# Minibinder variants against HmoB

The target was the bacterial heme-degrading monooxygenase HmoB.

Target sequence: MDQEMTQVLDEHADTPQAAGFVAINYITCTPDYRQRFEELFRTRAHAIDRMPGFLGVHVLRPQREGEPYLVVSYWQSEAHFRAWLRSPEFLEGHRRGFEDLRQAKERGEEPPMHSDFRTYEVIAR

Starting minibinder: MLTKKEKEKLLKESDKVMKLMAEKYKGDTAEEFLKNPVDFTEFEEKILIYMGGYLNIEDIRKLIK

Computed backbone of the complex, before any changes:
Amino acid sequence: MDQEMTQVLDEHADTPQAAGFVAINYITCTPDYRQRFEELFRTRAHAIDRMPGFLGVHVLRPQREGEPYLVVSYWQSEAHFRAWLRSPEFLEGHRRGFEDLRQAKERGEEPPMHSDFRTYEVIAR
Amino acid sequence: MLTKKEKEKLLKESDKVMKLMAEKYKGDTAEEFLKNPVDFTEFEEKILIYMGGYLNIEDIRKLIK
């Protein structure tokens, strides 16, 4: 059936234009962790796509040394975003990264990543 | 900025929650994980949200007070 084709066409619909709320994680990784960090996103199960009000995500690699990665997520509202934080989809999407943090601690190593989080309302398109 | 004492407490609580998750869930796939979600207390949920990087510093301090 054409569910995958239909989904591709829907993904070209005005998803960023529908967003009212944006969450951004500013993530720094130790140099040794950068490849693993990117691999986790490349191989994710896309569980977040099931969430009501989720409109998309961009994972951005910095072009200058010393600048953070950005994980930019787009939502219909803040309430939709906060429901995700309490969902099994949130946990599924983060469990592998959480396990990486735990294992680094067990080896006596510094945490491989740090995240700063900010939220935004969309005021122009 | 978090103090050393605050960071140490958060690491302890994060360790507890991660051990609990590992004890309660042994599946490898997203589908298996989502089919039988782990039941966490409200405090444990907030620790997980903190670990994901989604708590501001004010809420972090409330969590560990």

All structures and binding outcomes here were predicted by computer rather than measured.

## The face against target residues 85–105

The first design combined F33V and I49T, with the starting binder as the reference. Phe33, in the binder's second helix, lay against the target's Leu91, Glu92 and Arg95, while Ile49, in its third helix, met target Leu85. The pair scored below the reference. Thr49 still reached Leu85, but Val33 lost Leu91. New contacts from binder Tyr25 to target Leu91 and binder Leu34 to target Ala47 evidently did not compensate. Either change could have cost useful hydrophobic surface.

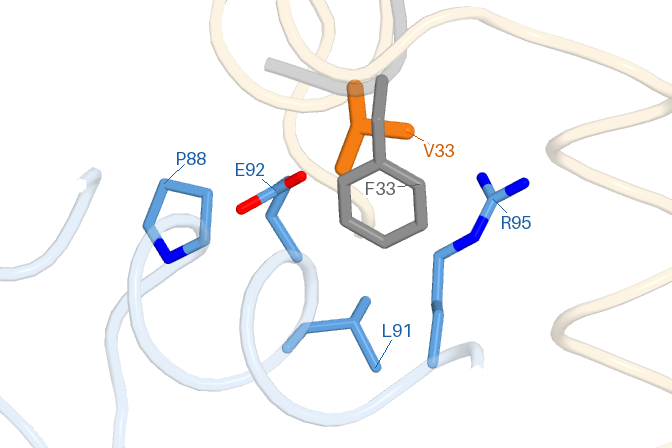
F33V, with the old side chain gray, the new one orange, and target Pro88, Leu91, Glu92 and Arg95 blue. In every panel, a dashed line is a polar contact in that particular model; the description keeps to bonds found in a majority of the models.

F33L alone replaced the same ring over target Leu91, Glu92 and Arg95. Predicted binding was far weaker, and the binder could not be placed reliably. Hydrophobicity alone seemed insufficient here, although the contacts did not explain why leucine fared worse than the valine-containing pair.

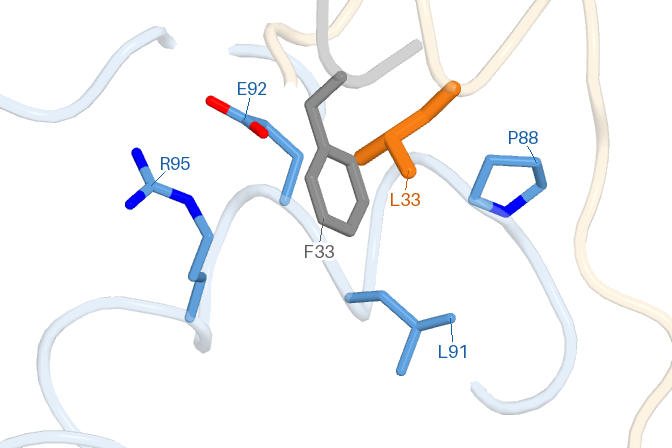
F33L beside target Pro88, Leu91, Glu92 and Arg95.

M18G removed a side chain in the binder's first helix that rested on target Arg102. This design fell far below the reference and gave no dependable complex. Lost packing or glycine's flexibility may have been too costly in this particular sequence.

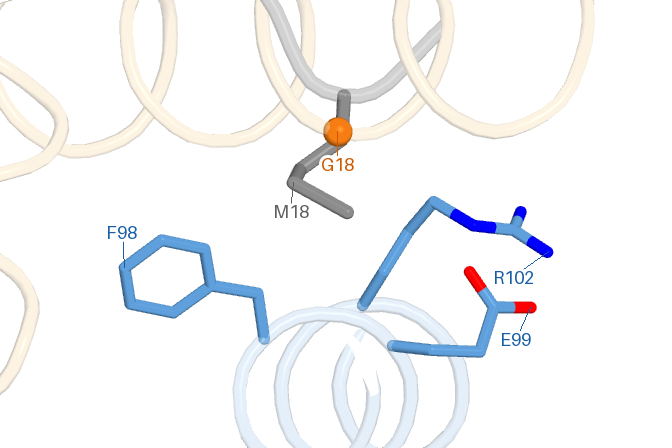
M18G overlaid on the reference pose, near target Phe98, Glu99 and Arg102.

Further along that helix, Y25R changed a tyrosine that leaned on target Arg95. The variant was predicted to bind much more weakly. Its placement was uncertain, but exchanging an aromatic ring for a positive charge beside an arginine plausibly introduced repulsion.

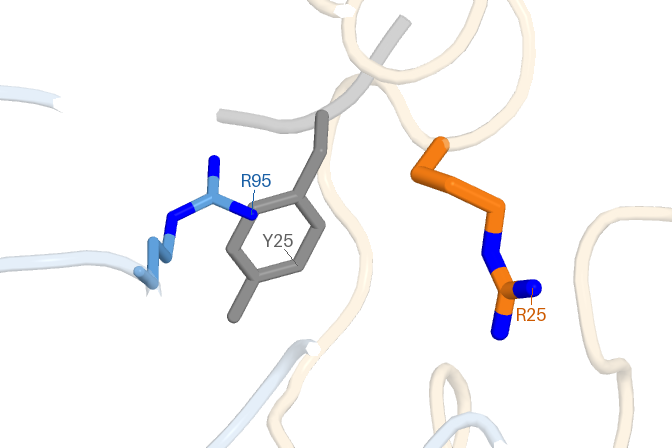
Y25R next to target Arg95.

## The loop at Tyr54 and the first helix

G53Y put a large ring on a binder loop residue that only grazed target Asn25, Ser115 and Phe117. It scored far below the reference, with no convincing bound arrangement. There may have been too little room, or the loop may have needed a backbone shape that glycine adopts most easily.

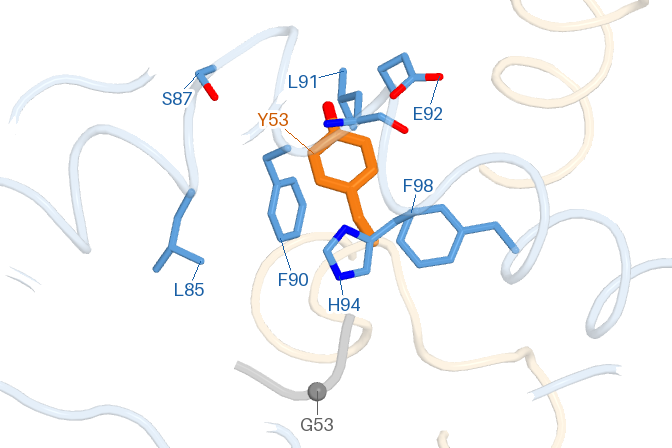
G53Y overlaid on the reference pose, with target residues including Leu85, Phe90, His94 and Phe98.

M18R and M21E together put charges in the first helix, where the methionines had touched target Arg102 and Arg95, respectively. Much weaker binding was predicted, and no reliable contacts emerged. Binder Arg18 might have repelled Arg102, or Glu21 might have packed less well than methionine, but the effects could not be separated.

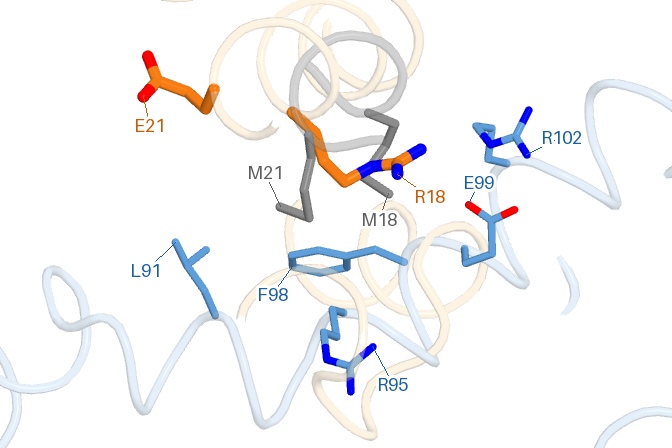
M18R and M21E overlaid on the reference pose, with target residues including Arg95, Phe98 and Arg102.

Y54E changed the binder's loop tyrosine, which hydrogen-bonded to target Asn25 and nestled among Phe81, Trp84, Leu85, Phe90 and Phe117. The design landed far below the reference and lacked a well-defined position. Glutamate probably could neither fill this largely aromatic pocket nor bury its charge there cheaply.

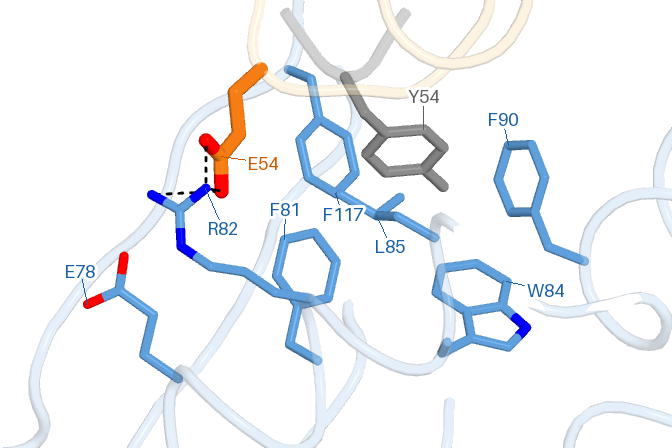
Y54E among target residues including Phe81, Trp84, Leu85, Phe90 and Phe117.

Back in the first helix, D15N neutralized an aspartate that formed a salt bridge with target Lys105. It was predicted to bind far more weakly, leaving the interface unresolved. Because asparagine is nearly the same size as aspartate, the missing charge was the likeliest cause.

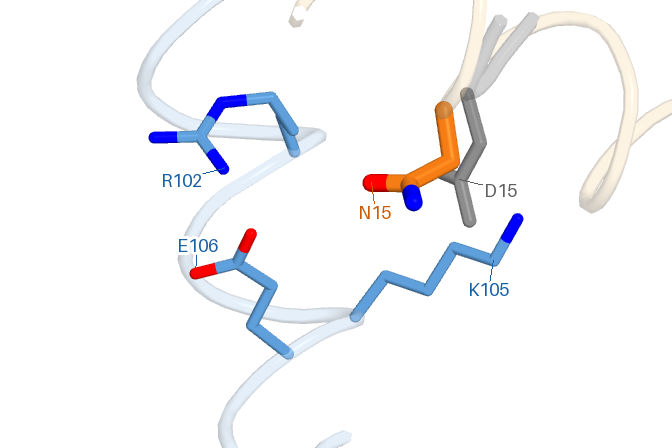
D15N near target Arg102, Lys105 and Glu106.

## Around target Arg95, Glu92 and Leu85

G27Y enlarged a residue in the loop after the binder's first helix, where glycine lightly brushed target Arg95. The result scored far below the reference, without a trustworthy structure for the complex. So slight a contact explained little, and the turn itself may have depended on glycine.

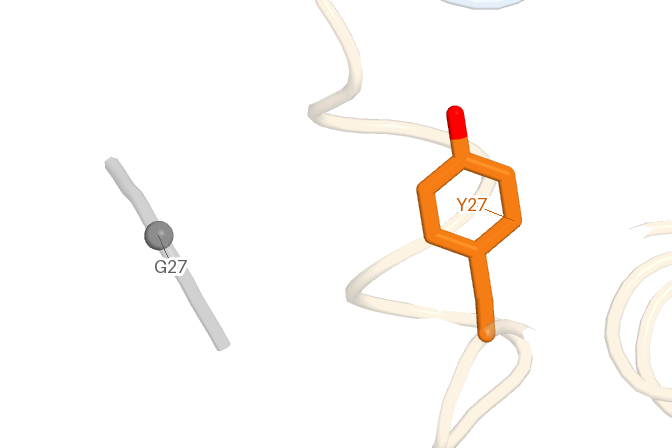
G27Y overlaid on the reference pose.

In the second helix, A30I added a branched side chain where alanine sat against target Glu92. Predicted binding weakened sharply. No clear bound geometry was available, but isoleucine likely crowded a spot where binder and target helices approached closely.

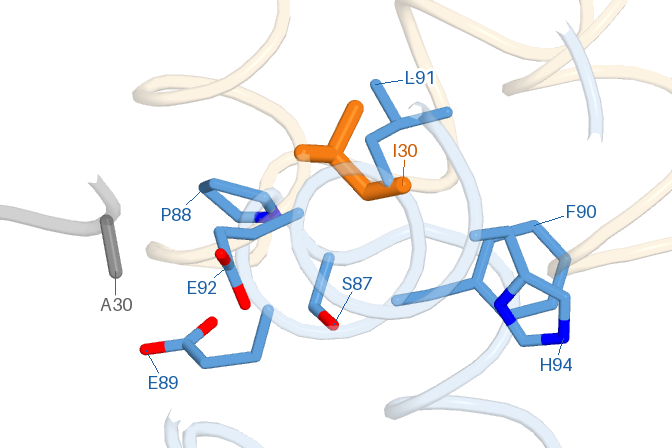
A30I overlaid on the reference pose, with target residues including Pro88, Glu89 and Glu92.

I49K swapped the third-helix isoleucine on target Leu85 for lysine. This design came in far below the reference and could not be positioned with confidence. A charge probably suited that nonpolar contact poorly, whereas the uncharged threonine in the first design had preserved it.

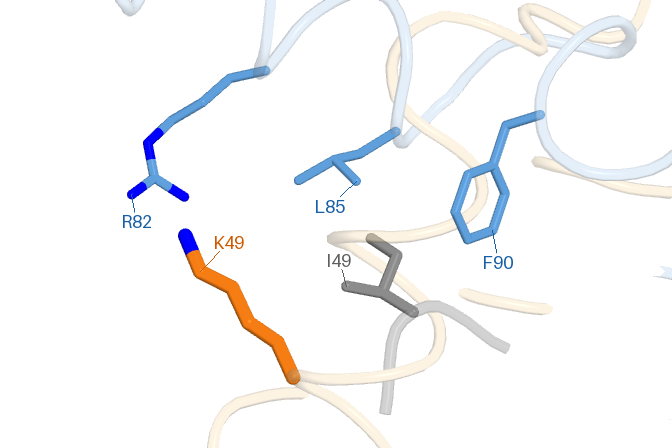
I49K overlaid on the reference pose, beside target Arg82, Leu85 and Phe90.

## The edge at target Lys105

L11Q was paired with F33H. Binder Leu11, in the first helix, lay along target Lys105, and Phe33 covered target Leu91, Glu92 and Arg95. The combination was predicted to bind more weakly. Gln11 hardly reached Lys105, and His33 retained only Glu92. The smaller, more polar ring was a reasonable suspect, though neither change was tested alone.

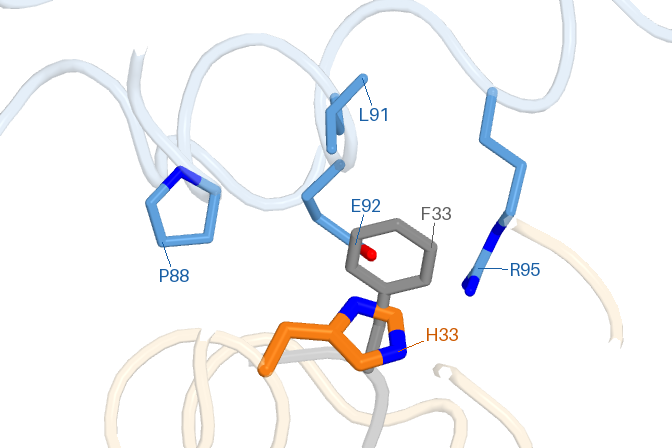
F33H beside target Pro88, Leu91, Glu92 and Arg95.

L11P replaced the same leucine on target Lys105 with proline. It scored far below the reference, and its binding mode was unclear. Proline lacks the backbone amide hydrogen that a helix uses, so it may have distorted the segment carrying binder Asp15.

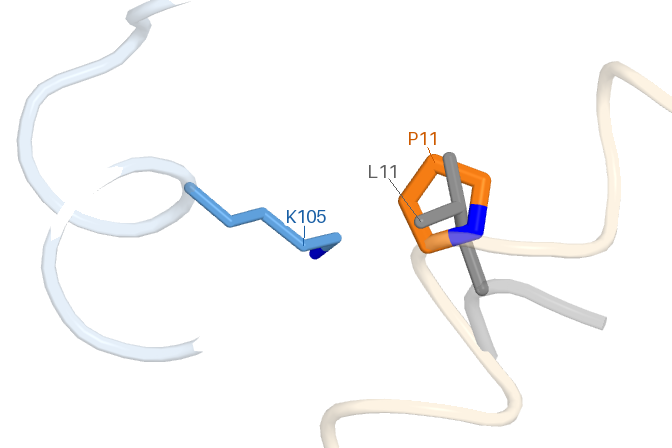
L11P overlaid on the reference pose, next to target Lys105.

Another design joined L11D, again at the Lys105 contact, with D59Q in the binder's fourth helix, where aspartate had no consistent target partner. It was predicted to bind more tightly and became the reference. Asp11 only skimmed Lys105. Elsewhere, binder Thr29 gained a backbone hydrogen bond to target Arg95, binder Tyr54 met target His94, and binder Tyr25 lost its contact with Arg95. A negative charge near Lys105 may have helped, but no new salt bridge appeared, and the gain could not be assigned to either change.

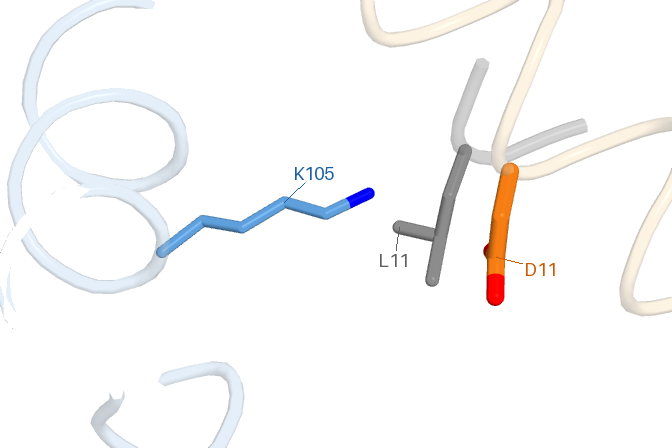
L11D next to target Lys105.

## Along the target helix from Leu91 to Arg102

D28K reversed the charge of a binder loop residue that made a backbone hydrogen bond to target Arg95. The design scored above the reference and was carried forward. Lys28 kept that bond, and binder Met21 came against Arg95, while the Thr29 bond disappeared. A backbone interaction can survive a side-chain swap, so a small loop adjustment was plausible. Charge pairing with Arg95 could not explain the gain.

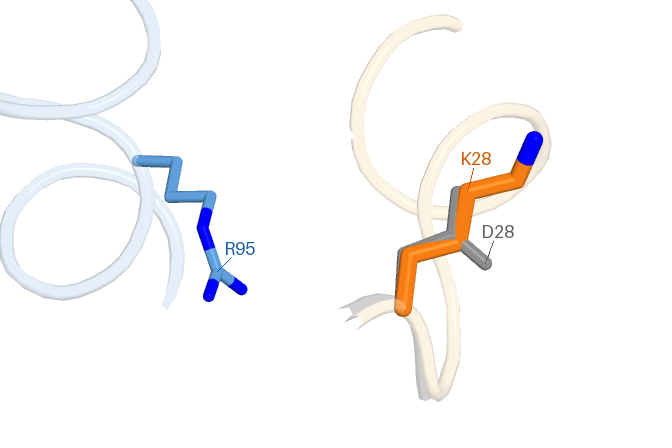
D28K beside target Arg95.

M18G was then applied to this reference, again removing the methionine on target Arg102. This time tighter binding was predicted, and the change was kept. Gly18 made only a glancing contact with Arg102, and no new interaction accounted for the improvement. The same change had been very damaging in the starting sequence, so its effect apparently depended on one or more of L11D, D59Q and D28K.

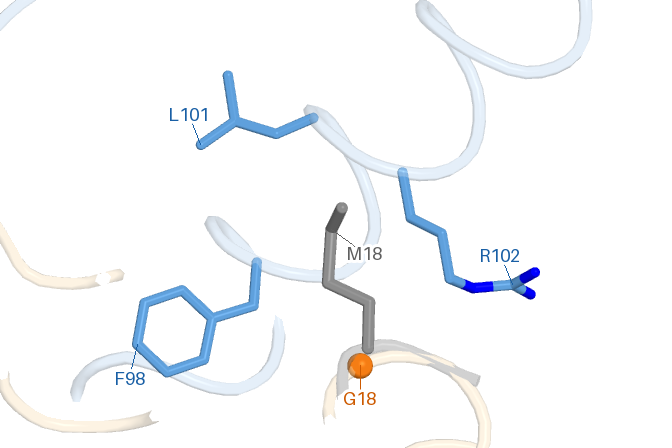
M18G near target Phe98, Leu101 and Arg102.

L48T shortened a third-helix side chain that contacted target Leu91 and Phe98. It scored far below the reference, yielded no credible placement and was not kept. Threonine probably left this hydrophobic patch poorly covered, and it also favors helices less than leucine does.

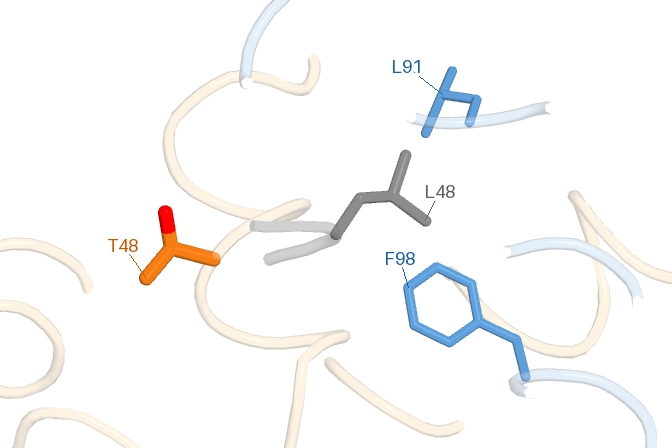
L48T overlaid on the reference pose, with target Leu91 and Phe98.

## The interface as a whole

The best design carried L11D, M18G, D28K and D59Q. It was predicted to bind far more tightly than the start, with a confidently modelled interface.

Final sequence: MLTKKEKEKLDKESDKVGKLMAEKYKGKTAEEFLKNPVDFTEFEEKILIYMGGYLNIEQIRKLIK

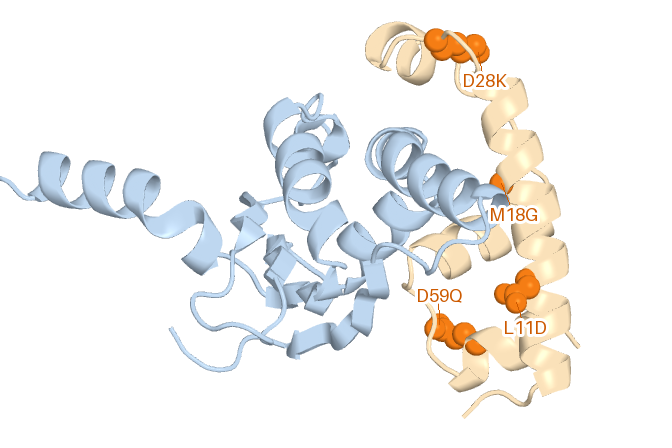
The final complex, with the target pale blue, the binder pale orange and side chains differing from the start as orange spheres.

The predictions favored an aromatic anchor at binder position 54, where tyrosine filled the target pocket around Phe81, Trp84, Phe90 and Phe117 and hydrogen-bonded to Asn25 and His94. They also favored binder Phe33 across target Pro88, Leu91, Glu92 and Arg95, with nonpolar Leu48 on target Leu91 and Phe98 and Ile49 on target Leu85. Binder Met21 and Tyr25 lay against target Arg95 in the final model, and a negative charge was preferred at binder position 15, opposite target Lys105.

The predictions argued against bulk at binder Gly27, Ala30 and Gly53, proline at position 11, and the charges tried at positions 25, 49 and 54. Binder positions 11, 28 and 59 had room for change, while glycine at 18 was favored only after those positions had been altered.